The target is a DUF4376 domain-containing protein from an unclassified Methylobacterium.

Target sequence: MAYAYEAHLAAEAGGTTWDGWAVAVNERALTRTLSEVTATLLDARKDSDPWTFADGVDRPLTNDRLKVLSLQIRRHIGVCLAVYNQVAAGIGAGAITTAEVDGAFADVDAIVLKAAS

Starting minibinder: NSLSVASAVSEYKAFLLIIFSLLRDIAVRRIKDKDKLNKMKKKLDKDKAKVKDFLEKVEKGEIKESKEDVKKVFLDFQEKSLDEIDEAIKN

Predicted starting complex, target first:
């Protein structure tokens, strides 16, 4: 249980990937994303406006792409939780090792990206 | 013309999902008290449902709203929710 919970937190905090760039998933990133999505809704954000990726680099991100990125962040969080619930059930049944826990969370990125189109 | 607002409803529904999800995740990270967090989650669900119902009425033509009116509904939802989250962490 404790191992699986820590693996869940690490997978969530590890962030996701957009077009090869690392995207942070933490409280600051969520707050920034909310502000930028709202600005998009209000027609206050331009397609030329930048977005700061996990490496600290500002890159242009169009408003349509910001919406797609925001949905991907949401999927990342949801997939991490779903994987945790599956793993926790397996530990309760005595059916899963720590290596199998690590393997389950290694699949998160593939699952998130598969739903993209 | 109805195409400017009604045709945009699916996009507004997408904004609702994104904004709700972000607010919920922000609340989870900021509110440490389990009871306050559960109340906030329920409040966010209730408010999301109200905005969703509003959007469905606009889509069906049951109410006539401008794009600016819809944007104000979203802004009010976000501002109210953030204020309530901030209040929950002060106590």
């Amino acid at each position: 249980m404790a191992y699986a919970y820590e693996a869940h937190l690490a997978a969530e905090a590890g962030g996701t990937t957009w077009d090869g760039w690392a995207v942070a998933v933490n409280e600051r990133a969520l707050t920034r994303t909310l502000s930028e999505v709202t600005a998009t809704l209000l027609d206050a954000r331009k397609d030329s406006d930048p977005w700061t990726f996990a490496d600290g680099v500002d890159r242009p991100l169009t408003n349509d792409r910001l919406k797609v990125l925001s949905l991907q962040i949401r999927r990342h969080i949801g997939v991490c939780l779903a994987v945790y619930n599956q793993v926790a059930a397996g530990i309760g049944a005595g059916a899963i090792t720590t290596a199998e826990v690590d393997g389950a969370f290694a699949d998160v990125d593939a699952i998130v990206l598969k739903a993209a189109s | 013309n109805s195409l400017s607002v009604a045709s945009a409803v699916s996009e507004y529904k997408a904004f609702l999902l994104i904004i709700f999800s972000l607010l919920r995740d922000i609340a989870v990270r900021r509110i440490k008290d389990k009871d306050k967090l559960n109340k906030m989650k329920k409040k966010l669900d209730k408010d999301k449902a109200k905005v969703k119902d509003f959007l469905e009425k606009v889509e069906k033509g049951e109410i006539k709203e401008s794009k600016e009116d819809v944007k104000k509904v979203f802004l009010d939802f976000q501002e109210k929710s953030l204020d309530e989250i901030d209040e929950a962490i002060k106590n």

Every structure and binding effect described here is predicted by computation, and none has been measured.

The first step, Y12D, leaves predicted binding about the same. On the binder's first helix, Y12 rests against target L41, whereas the short aspartate only grazes target K67. The salt bridge from binder E11 to that lysine is among the contacts lost, but binder I19 now reaches L41, which may compensate. The starting design remains the incumbent, the best design so far.

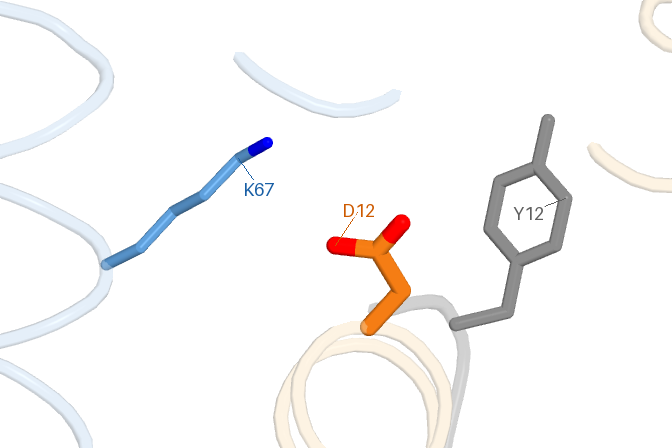
Y12D beside target K67, with the old binder laid onto the new pose, the old side chain gray, the new one orange and the target residue blue. In every panel, a dashed line is a polar contact in that particular model; a bond that most other predictions lack is treated as absent in the text.

L17V+L22F is predicted to bind about as tightly as the incumbent and is not kept. Binder L17 only brushes target R74, and valine makes no lasting contact. At binder position 22, phenylalanine retains leucine's contacts with target T33 and L34 and adds L30, S70 and I73. The ring fits, but the pair brings no net benefit.

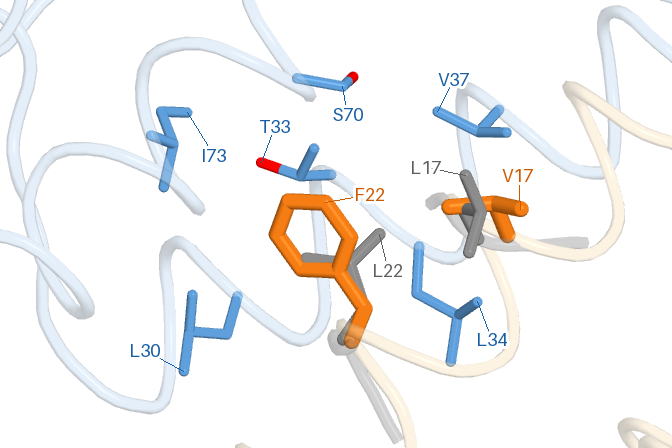
L17V+L22F with target L30, T33, L34, V37, S70 and I73.

With I19V, the design is predicted to bind much more weakly. Binder I19 lies against target L34 and V37, and the variant cannot be placed reliably on the target. Valine is just one carbon smaller, which suggests that this hydrophobic patch needs the full reach of isoleucine.

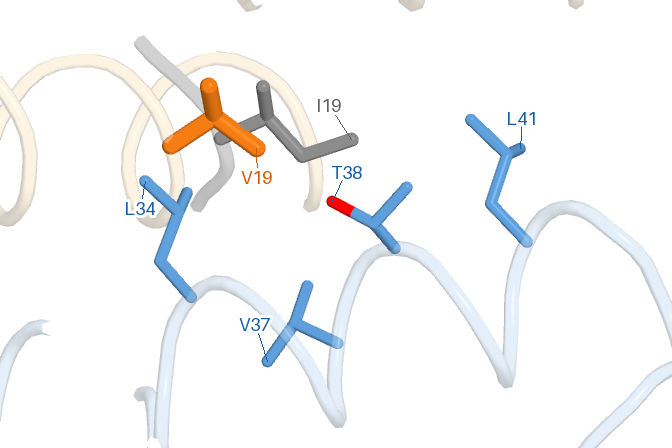
I19V with target L34, V37, T38 and L41.

K71Y, on the binder's third helix, is predicted to bind more weakly. The lysine lies along target L42 and forms a salt bridge with target D43. Tyrosine could supply nonpolar surface but not the positive charge, a plausible cause of the decline, although the variant's own contacts are uncertain.

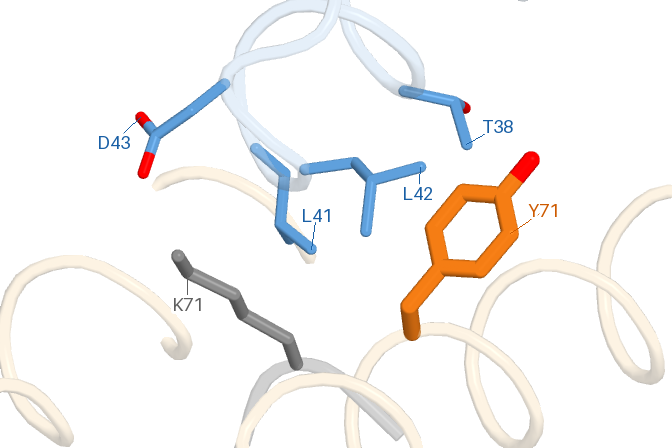
K71Y with target T38, L41, L42 and D43.

The swap I18K gives a design predicted to bind far more weakly. Binder I18 sits among target V37, K67 and L71. No dependable arrangement emerges for lysine, which would presumably bring a charge into nonpolar surroundings and close to another positive charge.

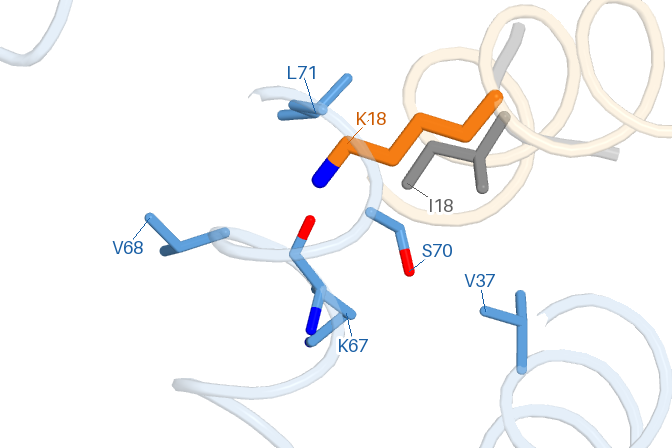
I18K laid onto the earlier design's pose, with target V37, K67, V68, S70 and L71.

Predicted binding is essentially unchanged by L22I. Isoleucine still meets target T33 and L34 and also reaches L30, while binder I26 loses its hold on L30 and L34. Contact seems to be redistributed along the helix, and the incumbent keeps its leucine.

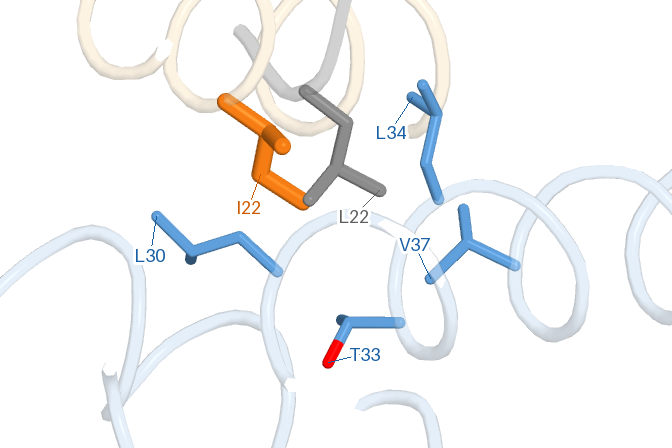
L22I with target L30, T33, L34 and V37.

Y12I is predicted to bind much more weakly, with no well-defined complex. Losing tyrosine's contact with target L41 cannot be the whole reason, because aspartate gives it up without penalty. Isoleucine's branching near the backbone may be awkward here, but the contacts do not settle the matter.

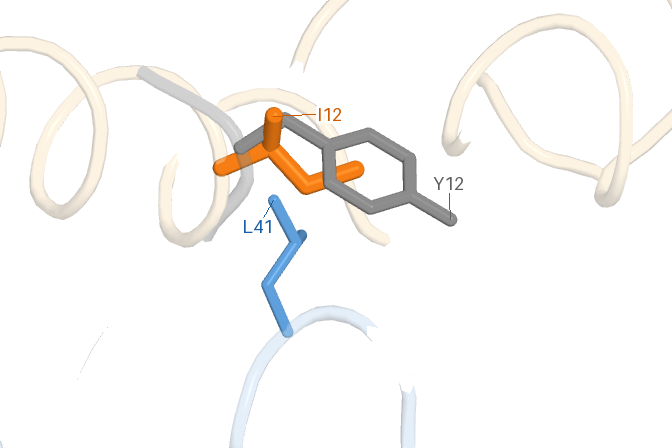
Y12I laid onto the earlier design's pose, beside target L41.

After F15V, the binder is predicted to bind far more weakly. The F15 ring spans target V37, T40, L41 and K67. The variant's placement is uncertain, but valine is probably too small to cover this broad, largely nonpolar surface.

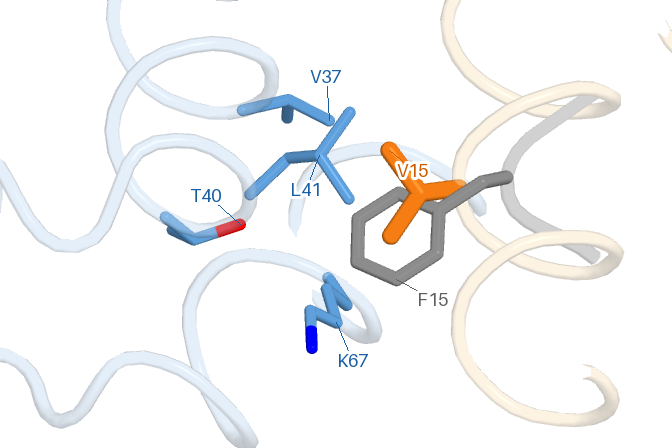
F15V with target V37, T40, L41 and K67.

The double swap I18E+I26Y is predicted to bind much more weakly and yields no trustworthy structure of the complex. Glutamate puts a charge where binder I18 meets target V37, K67 and L71, and tyrosine adds bulk where binder I26 meets target L30 and L34. A cost for burying charge would agree with I18K, but either swap could be responsible.

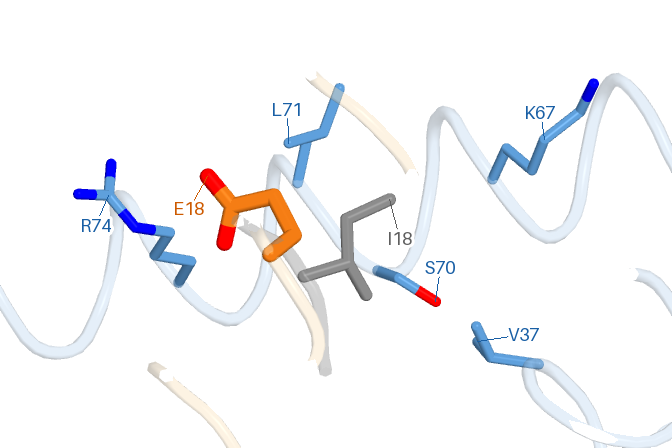
I18E laid onto the earlier design's pose, with target V37, K67, S70, L71 and R74.

For R30Y, the prediction is much weaker binding. Binder R30 forms a salt bridge with target E27 and a hydrogen bond to target T31. The variant has no clear binding geometry, and a rigid, neutral ring is probably a poor substitute for a flexible cation that serves both partners.

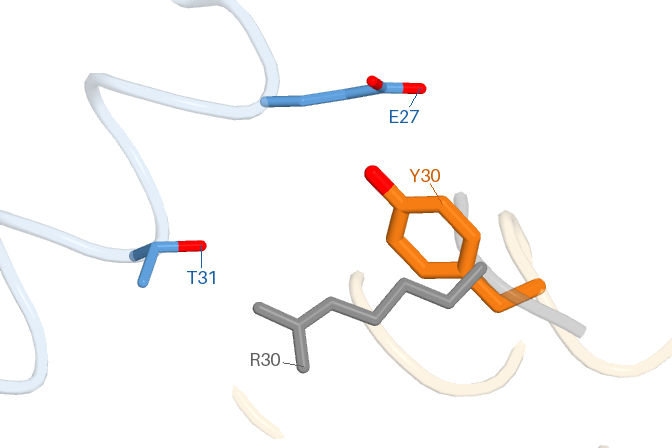
R30Y with target E27 and T31.

One residue earlier, R29Y is predicted to bind more tightly. Binder R29 pairs with target E12 and leans on target E27 and L30. Tyrosine gives up the salt bridge, keeps the other contacts and adds target N26, so a broad ring may be worth more here than a charge. The same substitution thus has opposite effects at neighboring positions, and the R29Y design becomes the incumbent.

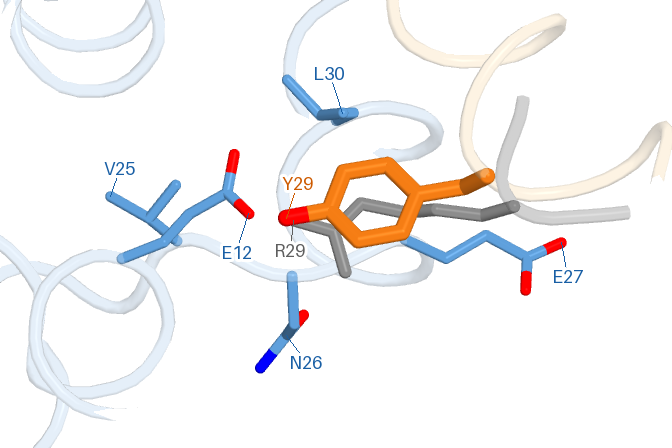
R29Y with target E12, V25, N26, E27 and L30.

Y29N+L82P is predicted to bind far more weakly than this incumbent, and its position on the target is unresolved. Asparagine lacks the ring that covers target N26, E27 and L30. Proline replaces a leucine that touches target L34 and, having no backbone amide hydrogen, may distort the binder's third helix. The two effects cannot be separated.

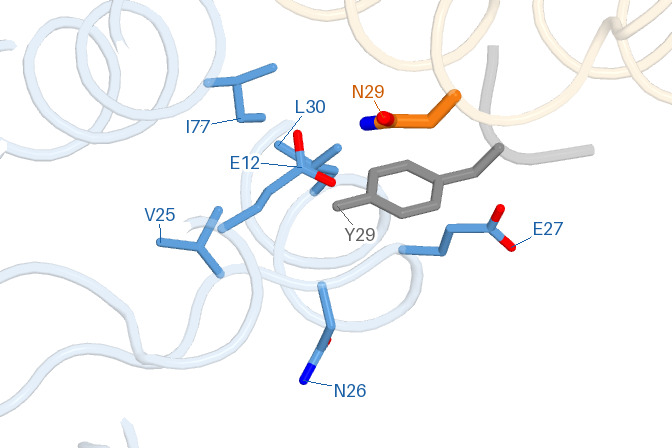
Y29N with target E12, V25, N26, E27, L30 and I77.

I18L makes no appreciable difference to predicted binding and is set aside. Leucine keeps target V37 and L71 and exchanges K67 for S70, while binder L22 gains contact with V37. Taken with the charged variants, this suggests that nonpolar character matters more than exact shape at binder position 18.

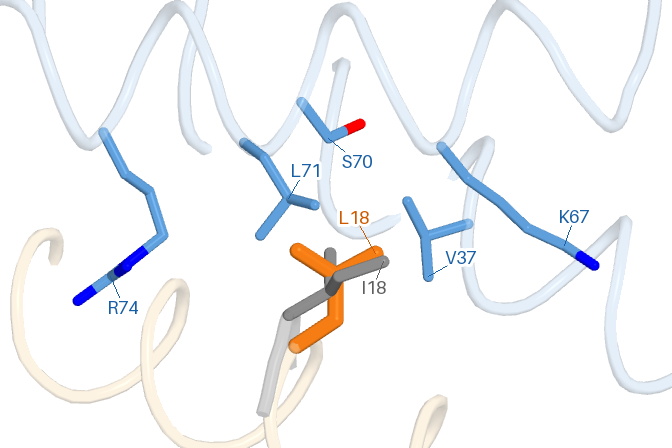
I18L with target V37, K67, S70, L71 and R74.

With S21G, the design is predicted to bind more tightly. Serine rests against target R74, whereas glycine hydrogen-bonds to it through the backbone. The arginine also gains a contact with binder L22 and a salt bridge with binder D25. Glycine usually costs helix stability, but removing the side chain appears to let R74 settle closer. G21 joins Y29 in the incumbent.

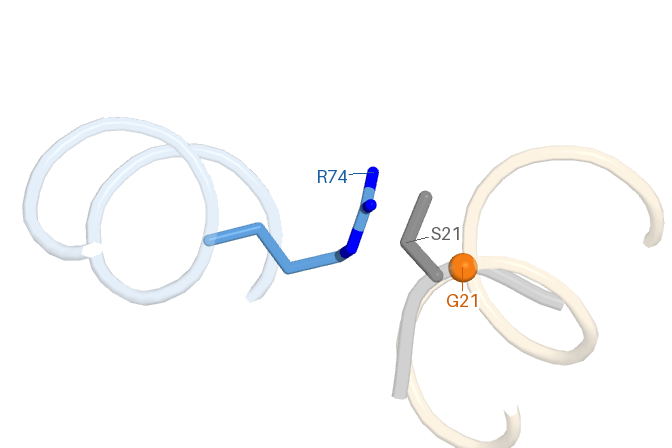
S21G with target R74.

F15E+G21I is predicted to bind much more weakly, and no reliable complex is found. Glutamate replaces the ring covering target V37, T40, L41 and K67 with a smaller, charged group. Isoleucine adds bulk where target R74 approaches the binder's backbone. Both are plausible liabilities, and this step isolates neither.

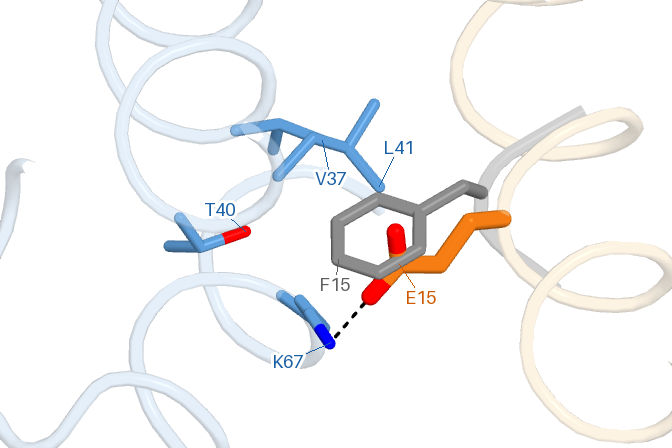
F15E with target V37, T40, L41 and K67.

The reversion Y29R is predicted to bind more weakly. In the incumbent, Y29 hydrogen-bonds to target E12 as well as covering N26, E27 and L30. Arginine restores the salt bridge with E12 but loses N26, and binder L75 parts from target L42. The preference for tyrosine therefore holds with either serine or glycine at binder position 21.

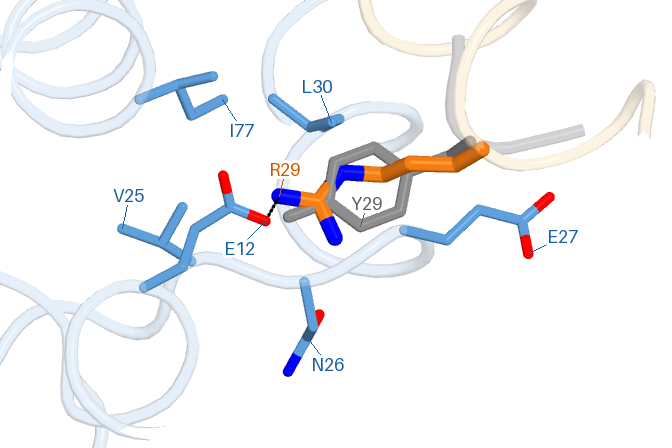
Y29R with target E12, V25, N26, E27, L30 and I77.

L23G produces a design predicted to bind far more weakly. Binder L23 touches target L34, while glycine makes no persistent contact with the target. Unlike G21, it gains no backbone hydrogen bond to the target, so it probably leaves a hydrophobic gap and loosens the helix for nothing in return.

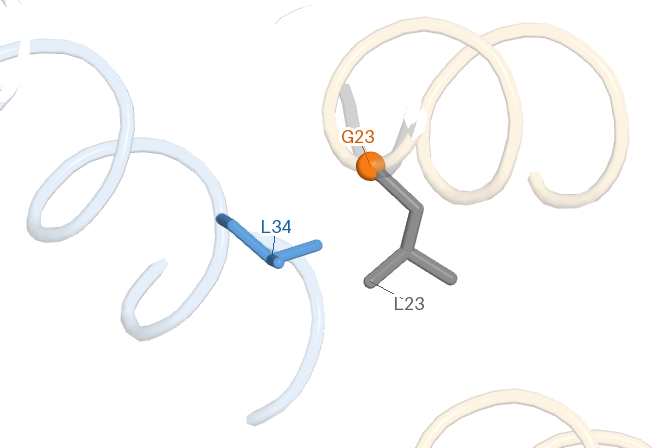
L23G with target L34.

Together, I18L+Q78H are predicted to make the design bind more tightly, and both are kept. Binder L18 contacts target S70 as well as V37, K67 and L71. On the third helix, histidine does what glutamine did, lying against target L34 and T38 and hydrogen-bonding to T38. Binder L22 gains target V37, and binder L75 loses target L42. The earlier neutral result for I18L points toward histidine or the combination, but that step preceded S21G, and the contacts do not clearly explain the gain.

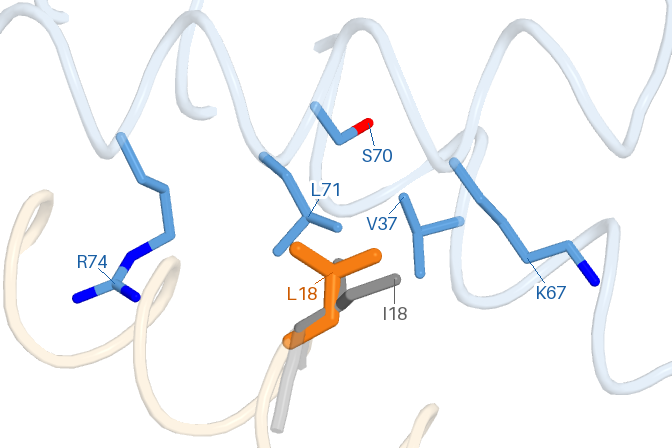
I18L with target V37, K67, S70, L71 and R74.

The best design overall carries I18L+S21G+R29Y+Q78H. It is predicted to bind much more tightly than the starting binder, and its interface is modelled with confidence.

Final sequence: NSLSVASAVSEYKAFLLLIFGLLRDIAVYRIKDKDKLNKMKKKLDKDKAKVKDFLEKVEKGEIKESKEDVKKVFLDFHEKSLDEIDEAIKN

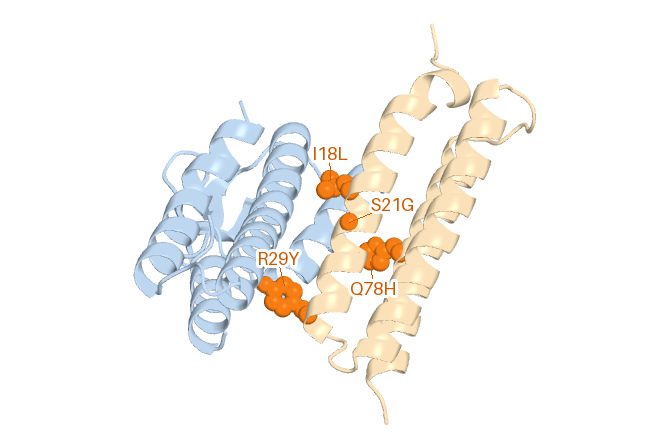
The final complex, with the target pale blue, the binder pale orange and the side chains that differ from the start as orange spheres.

The predictions favor a binder whose first helix lays a nonpolar face along target L30, L34, V37 and L41. That face has a large aromatic residue at 15, isoleucine or leucine at 18, isoleucine at 19 and leucine at 23, with I26 extending it. Binder position 22 is more forgiving and accommodates leucine, isoleucine or phenylalanine. The third helix adds F74 against target L41, L82 against target L34, and H78 with a hydrogen bond to target T38.

Around this core, the predictions favor positive charges at binder positions 30 and 71, facing target E27 and D43 respectively. They also favor tyrosine at 29, and glycine at 21, where target R74 can reach the backbone and binder D25. They argue against charge at binder position 18, smaller side chains at 15, 19 or 23, isoleucine at 12, and tyrosine at 30 or 71. Proline at 82 and added bulk at 21 or 26 are also suspect, though the evidence against proline, isoleucine and tyrosine at those respective positions comes only from double swaps.